Designing a minibinder against a Xanthomonas truncated hemoglobin

The binder covers a mostly helical surface of a group 1 truncated hemoglobin from Xanthomonas, where hydrophobic side chains lie among several arginines, and extends to the loop at the target's C-terminus. Nothing here has been tested at the bench: structures and effects on binding alike are a model's predictions.

Target sequence: MNRWLRGCLMCMLCLLGACATTRTQPTLYDELGGQAGIEALVETMLSRIADDQRIVDKFARVNIVMLNARLVQKFCHVADGPCPDTAKSMQQAHQHLAIREGDFNALVEDLNWAMDQQKIPRRTQNRLLARLAAMHGEIVNH

Starting binder, 63 residues: QDKEKYKEFAEGVVEEFKIEYGVEDVELKYDEEKGSFYFVVNKDGYEYDFELDPLAQIFSLAQ

Folding the sequences together gives this model.
């Protein structure tokens, strides 16, 4: 009886071992660690911002739970994940925010720090940032 | 003060931008008034300016 169960178990393990992922082209979403990886990245970044005295006051009136959820969705979408784009306009982003040039650099530093903590390769980090920059680009100059 | 740090960061982002969008004519520039880098793409007779500011969209989500 036990030998039959061992034989069946070995066959099932062989079938499971055939799930080697030889995808020809992983998405940026896959490289970020999928949904769980993006959730960890966003949480790590927001925790870093909470300790960053250069910029934490810019978030004093922000609903952090809502921001967390929206960042997860935005990064998922930008990375070609299975998330719809819920883009609010940049006009809404700049309303009532006294953003200084140093504030943007501090936020970039905190995002980069969070990606390093998640062990995201530097090239993968730069791919995410390039896509975010492309979505923010101004076409009309000159 | 930390211009060299931000330059190295900006160069890495520009390299991935070139690969992702298949463009070669990309020039990294520094805005002295803002204290930040941006890059310029010239394509089809138009100039495209890209801020290295992925975080404007983060602030839009805070509303």

The binder presents two helices and a strand to this surface, with further contacts from a second strand and its loops. Every substitution is in the binder, and each mutant is made from the running best, initially the starting design.

1. Q: Do E8D and D53K together hurt or help predicted binding? A: They hurt. The model cannot place the mutant reliably. E8, in helix 1, has no steady target contact, while loop residue D53 rests against target F104. That makes the charge reversal at 53 the likelier cause, though it is not tested alone.

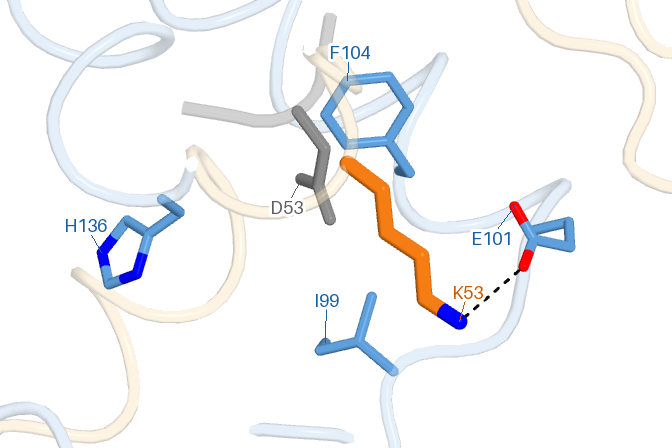
D53K near target I99, E101, F104 and H136, with the old side chain gray, the new one orange and target residues blue. Each close-up shows one of several predicted models, with close polar atoms joined by dashes; the description keeps to bonds found in a majority of the models.

2. Q: Is the E16S, S60F mutant a predicted improvement over the running best? A: No, it is a step backward, with no dependable pose. E16, in helix 1, lies along target R123, N126 and R127 and forms a salt bridge with R123, a reach serine lacks. In helix 2, phenylalanine adds bulk where S60 meets target A93. Either could be responsible.

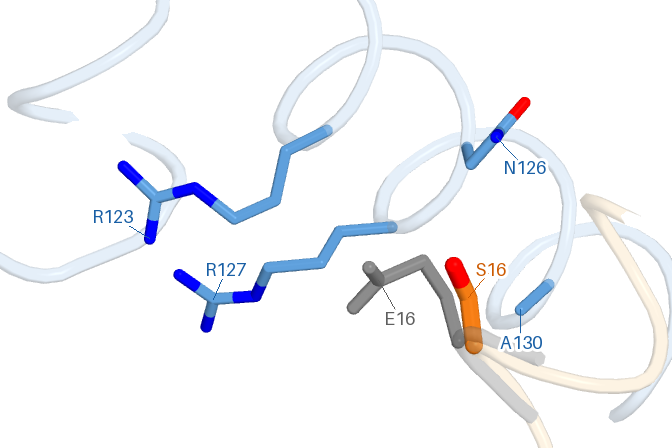
E16S beside target R123, N126, R127 and A130.

3. Q: How do E16W and F59I alter predicted recognition of the target? A: Recognition worsens greatly, and the binder's position becomes uncertain. Tryptophan puts a rigid ring system in a polar patch. Isoleucine brings a shorter, β-branched shape to helix 2, where binder F59 nestles against target F59, I99 and L107. Their effects cannot be separated.

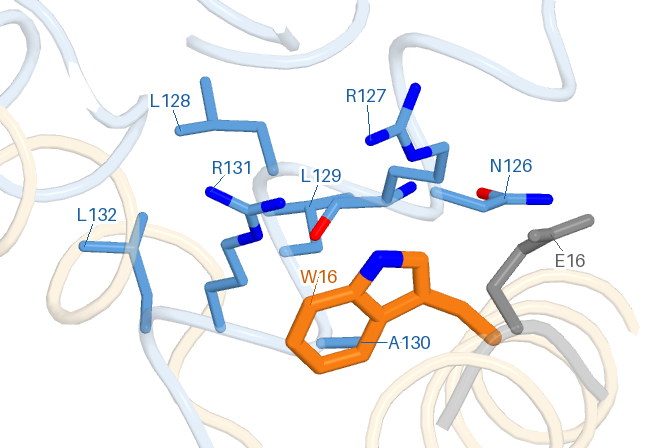
E16W, laid onto the earlier pose, with target N126, R127, A130 and R131.

4. Q: How do F9I, F17H, L55A and I58R change predicted affinity? A: They probably lower it sharply, leaving no credible pose. All four alter hydrophobic contacts: F9 with target V108 and L129, F17 with target A130 and A134, L55 with target L107 and V108, and I58 with target L71. Smaller or more polar side chains plausibly weaken the grip of both helices.

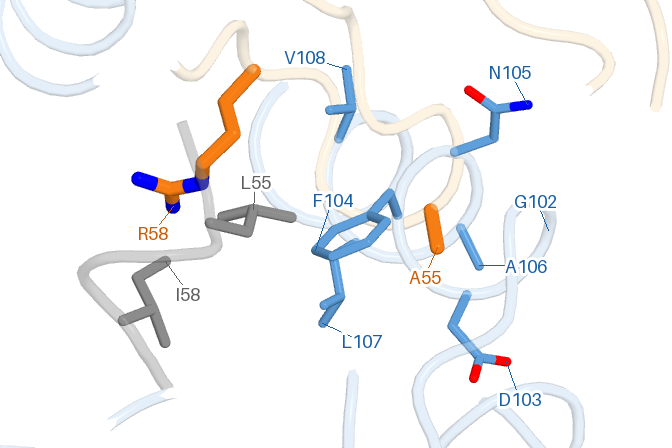
I58R and L55A, laid onto the earlier pose, with target F104, L107 and V108.

5. Q: Does E16V alone hurt or help modelled binding? A: It hurts, and the pose is no longer well defined. Short, branched valine cannot pair with target R123, probably covers less of target N126 and R127, and is less at home in a helix. Lost length may matter as much as lost charge.

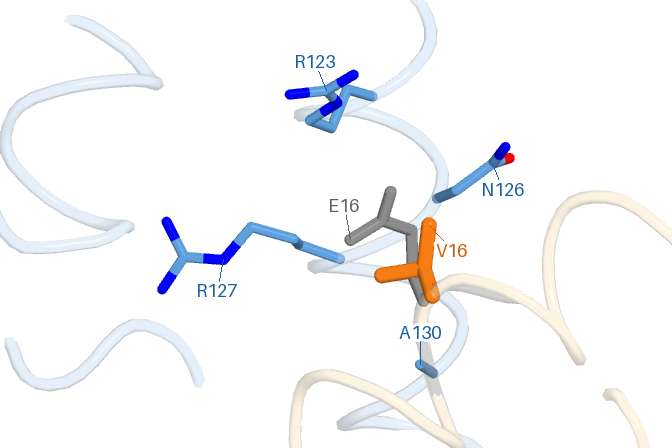
E16V beside target R123, N126, R127 and A130.

6. Q: Is the Q57S, A62Y mutant expected to improve on the running best? A: No, it is on par. In helix 2, S57 sits closer against target H136 than glutamine does, and Y62 meets target L67 where alanine meets V62. Binder Q63 gains target H96, but binder L61 loses its backbone hydrogen bond to target R70. The trades seem to cancel, and neither substitution is kept.

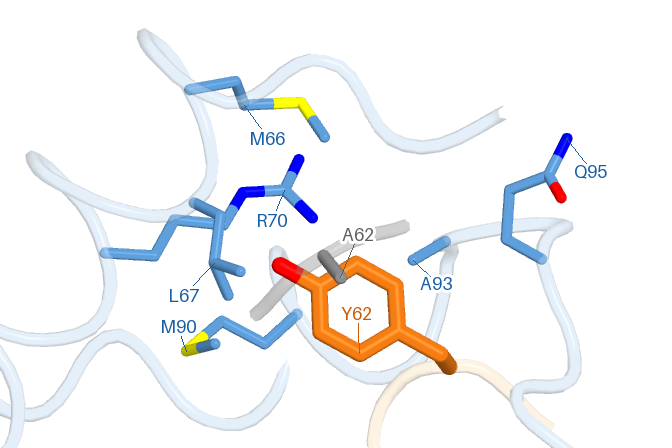
A62Y, with the old binder laid onto the new pose, near target M66, L67, R70 and Q95.

7. Q: How does Y6Q alter computed recognition? A: Recognition is essentially unchanged. Y6, in helix 1, leans on target N105. Glutamine keeps that contact, adds a hydrogen bond to it and reaches target F104, as does binder S36. The ring appears dispensable, but the added contacts bring no clear gain, so Y6 stays.

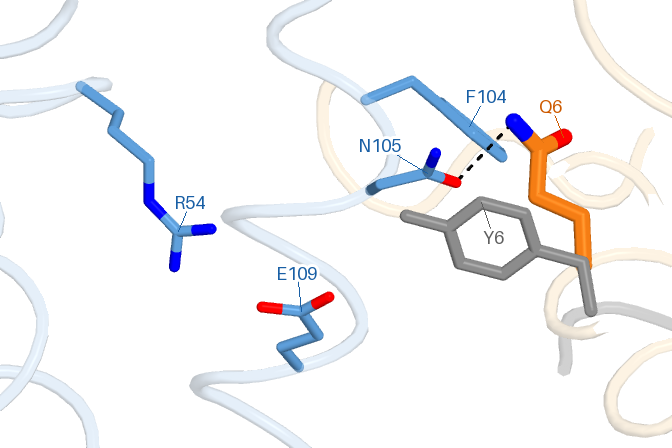
Y6Q among target R54, F104, N105 and E109.

8. Q: How does L55N change expected affinity? A: It probably lowers it severely, and the model finds no convincing placement. Leucine sits against target L107 and V108. Asparagine is of similar size, but its amide needs hydrogen-bond partners that those side chains cannot supply. This lone substitution argues that the site wants a hydrophobic residue.

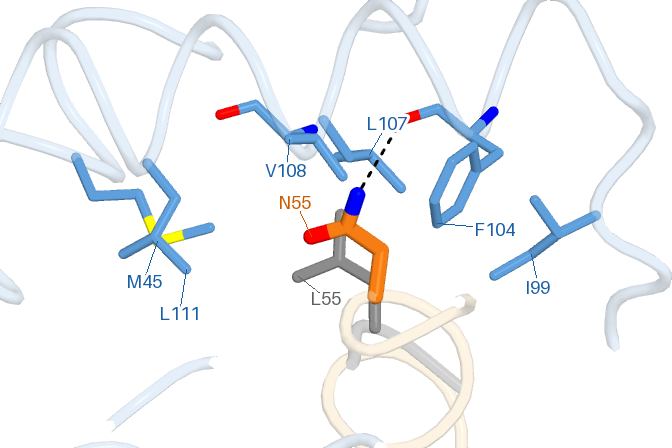
L55N among target F104, L107, V108 and L111.

9. Q: Does D49H hurt or help predicted binding? A: It helps, and the mutant becomes the running best. D49, in strand 3, makes a backbone hydrogen bond with target E138, whereas H49 only grazes target G137, so the contacts do not explain the gain. Removing a negative charge near the acidic E138 is one possibility.

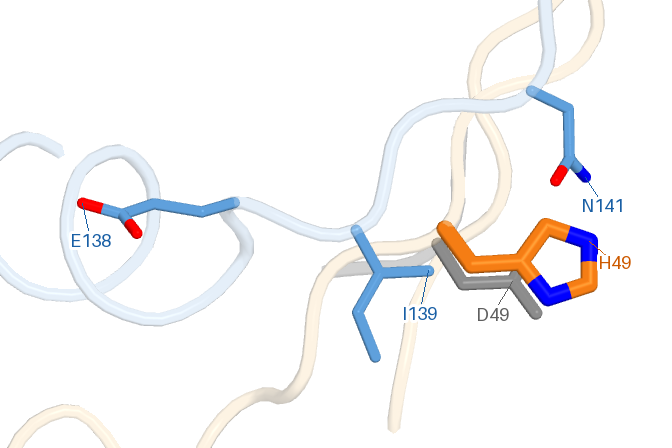
D49H beside target E138, I139 and N141.

10. Q: Is the E16D, I58M, F59H, S60A mutant a predicted improvement? A: No, it is a long step backward, with no trustworthy pose. Aspartate keeps the charge at 16 but shortens its reach. Methionine reshapes the contact of I58 with target M45 and L71, and histidine puts a polar ring against target K58, F59 and L97. S60 has only glancing contacts to lose. No single cause is isolated.

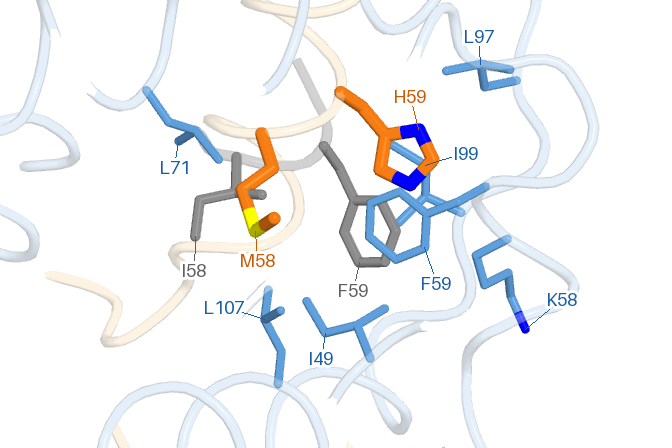
I58M and F59H near target K58, F59, L71 and L97.

11. Q: How do E16K, Y46R, Y48K and Q63N alter modelled recognition? A: Recognition is about the same, and none is kept. The pose shifts: K16 gives up the salt bridge to target R123 and lies against target N126 and L129. R46 leaves target H142, K48 meets target I139, and N63 meets target Q95. The binder's N-terminus gains contacts while Y6 loses its own. The salt bridge is thus dispensable in this combination, perhaps because lysine is also long and flexible.

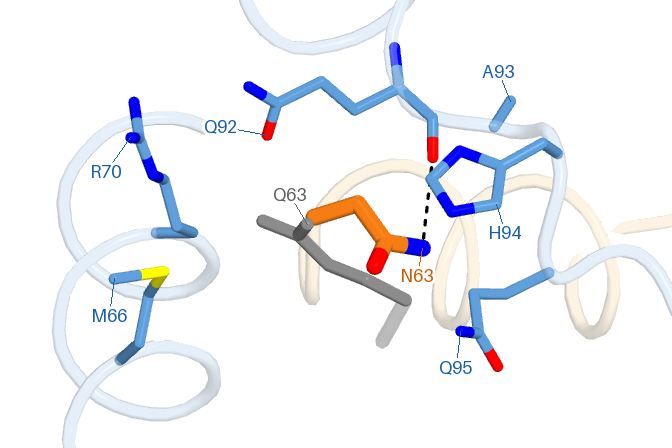
Q63N near target M66, R70 and Q95.

12. Q: How do F17Y, E20F, F50Y and F59L change predicted affinity? A: They probably lower it greatly, and no reliable pose emerges. Tyrosines add hydroxyls where F17 faces target A130 and A134 and where F50 faces target A134 and G137. E20F removes a salt bridge with target R131, and F59L trims a hydrophobic contact. The result judges only the combination.

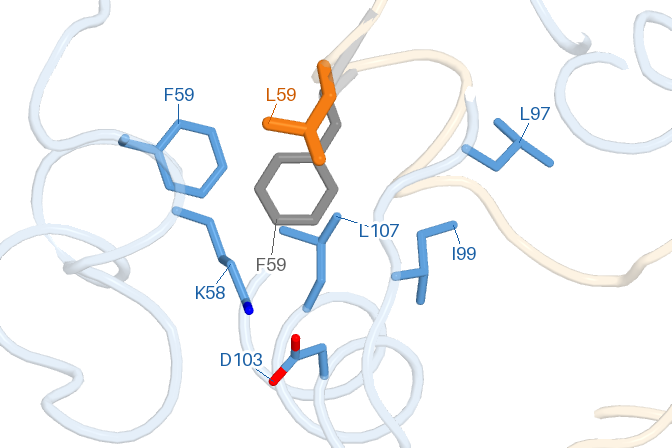
F59L near target K58, F59, L97 and I99.

13. Q: Do Y6T and A56W hurt or help computed binding? A: They hurt. Where A56 only brushes target H136, tryptophan also reaches target H94, L97 and I99. Helix 1, however, loosens: T6 lacks tyrosine's present hydrogen bond to target E109, K5 loses its salt bridge to that residue, and F9 leaves target V108 and L129. Those losses apparently outweigh the gain, whichever substitution causes them.

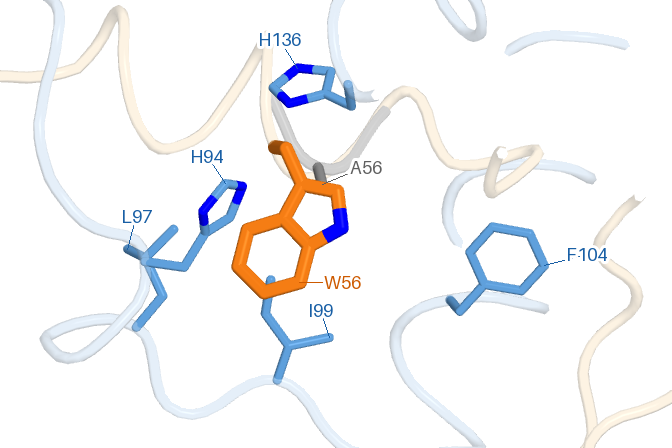
A56W among target H94, L97, I99 and H136.

14. Q: Is the K34Y, E51Q mutant expected to be an improvement? A: No, it is on par, and is set aside. Both positions are in loops. K34 skims target E101 and G102, while Y34 settles on target I99. Residue 51 remains only lightly in touch with target A133. Binder Q63 gains a backbone hydrogen bond to target R70, to no clear benefit.

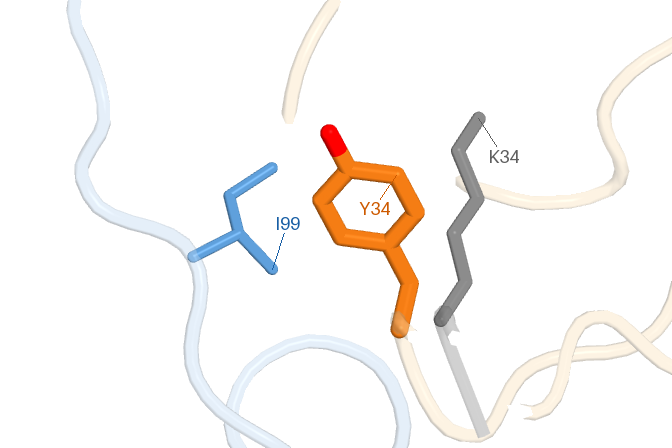
K34Y beside target I99.

15. Q: How do E47I, F50Y, D53N and L61I alter predicted recognition? A: Recognition improves, and all four enter the running best. E47 has a backbone hydrogen bond to target N141; I47 instead pairs backbones with target V140 and rests against it. Y50 and N53 keep their predecessors' contacts. I61 hydrogen-bonds through its backbone to target R70 but loses target L71 and K74. Isoleucine suits strands, so better pairing is a plausible, unisolated explanation.

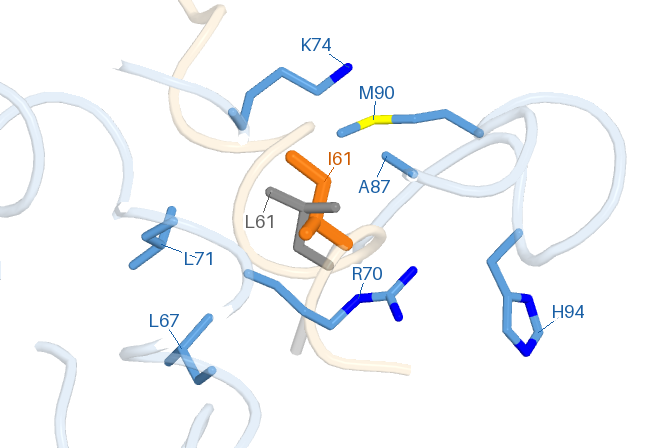
L61I near target L67, R70, L71 and K74.

16. Q: How do F59L and I61L change modelled affinity? A: They probably raise it, and both are carried forward. The restored L61 regains target L71 and K74 and adds K88. L59 keeps only target F59 and I99, while binder I58 picks up target L107. The gain may come from either substitution, but F59L, also present in mutant 12, is evidently acceptable here.

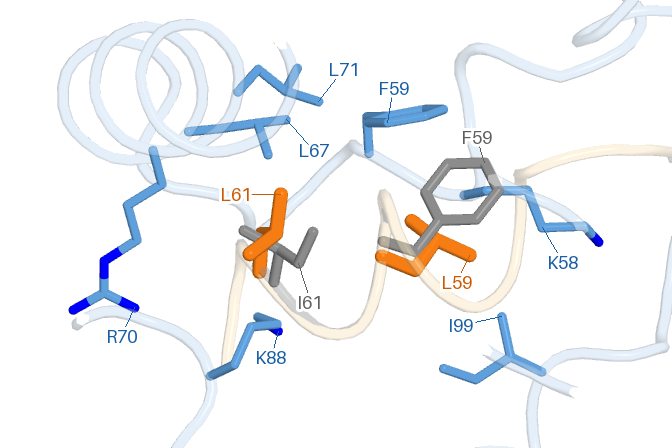
I61L and F59L near target F59, R70, L71, K74 and I99.

17. Q: Do I47K and H49Y hurt or help predicted binding? A: They hurt badly. K47 retains the backbone pairing with target V140 but loses isoleucine's snug fit against it and the contacts with target N141. Binder Y46 also leaves target I139. Y49 matches histidine, which now pairs with target E138 and touches V140. Suspicion therefore falls on I47K, though it is not tested alone.

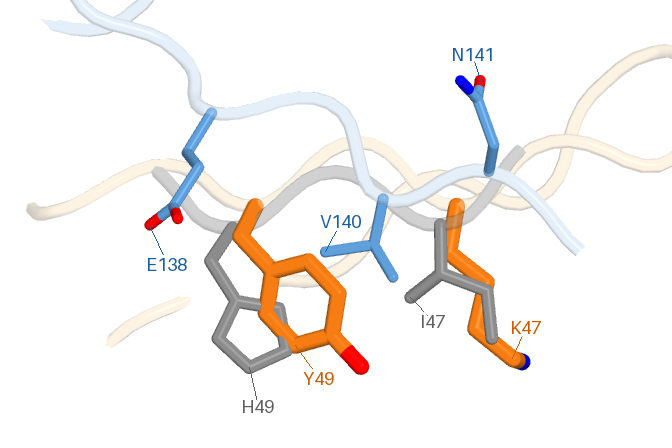
H49Y and I47K along target E138, V140 and N141.

18. Q: Is the Y6R, Q57L mutant a predicted improvement? A: Yes, and it becomes the running best. R6 turns tyrosine's hydrogen bond with target E109 into a salt bridge, although it approaches the like-charged target R54 and binder K5 loses its own bridge. L57 keeps target H136 and adds M135, a natural hydrophobic partner. Binder P54 and I58 gain target V108 and L67, respectively. Either substitution may contribute.

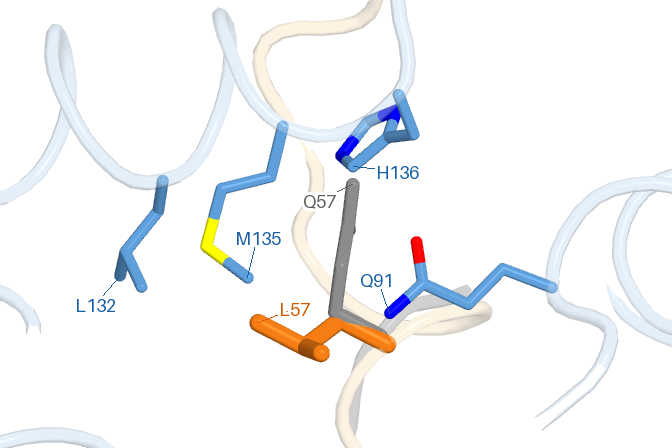
Q57L near target Q91, L132, M135 and H136.

The best design overall is mutant 18, which carries Y6R, E47I, D49H, F50Y, D53N, Q57L and F59L. It has a confidently modelled interface and is predicted to bind far better than the starting design.

Final sequence: QDKEKRKEFAEGVVEEFKIEYGVEDVELKYDEEKGSFYFVVNKDGYIYHYELNPLALILSLAQ

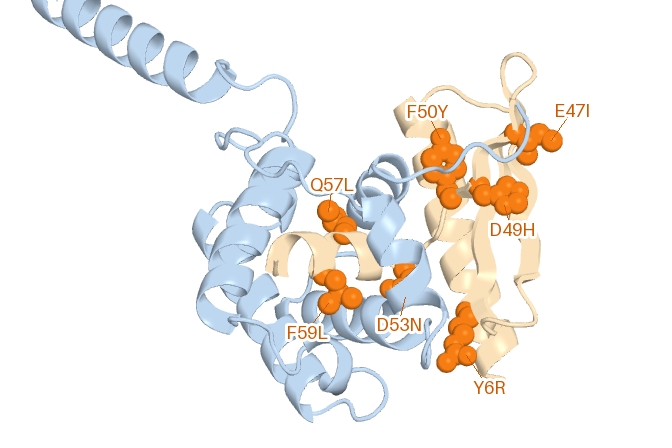
The final complex, with the target pale blue, the binder pale orange and side chains that differ from the start as orange spheres.

What does this target want? The predictions favor a hydrophobic helix 2, with L55 and I58 against target L107 and its neighbors, and leucines at 57, 59 and 61. The clearest warning is against asparagine at 55; polar residues at 58 or 59 also appear only in poorly scoring combinations.

In helix 1, the favored designs keep F9, V13 and F17 over target L129, A130 and A134, with E20 paired to target R131. Position 6 seems to suit a long hydrogen-bonding side chain near target N105 and E109. Position 16 appears to prefer a long, flexible, charged residue, usually glutamate, over short or bulky ones.

Along strand 3, the predictions favor backbone pairing with target E138 and V140, isoleucine at 47 and histidine over aspartate at 49. Lysine at 47 or 53 is suspect, though each is tested only in company. Large aromatics at 34, 56 or 62 find new contacts, but none of the mutants carrying them is predicted to bind better.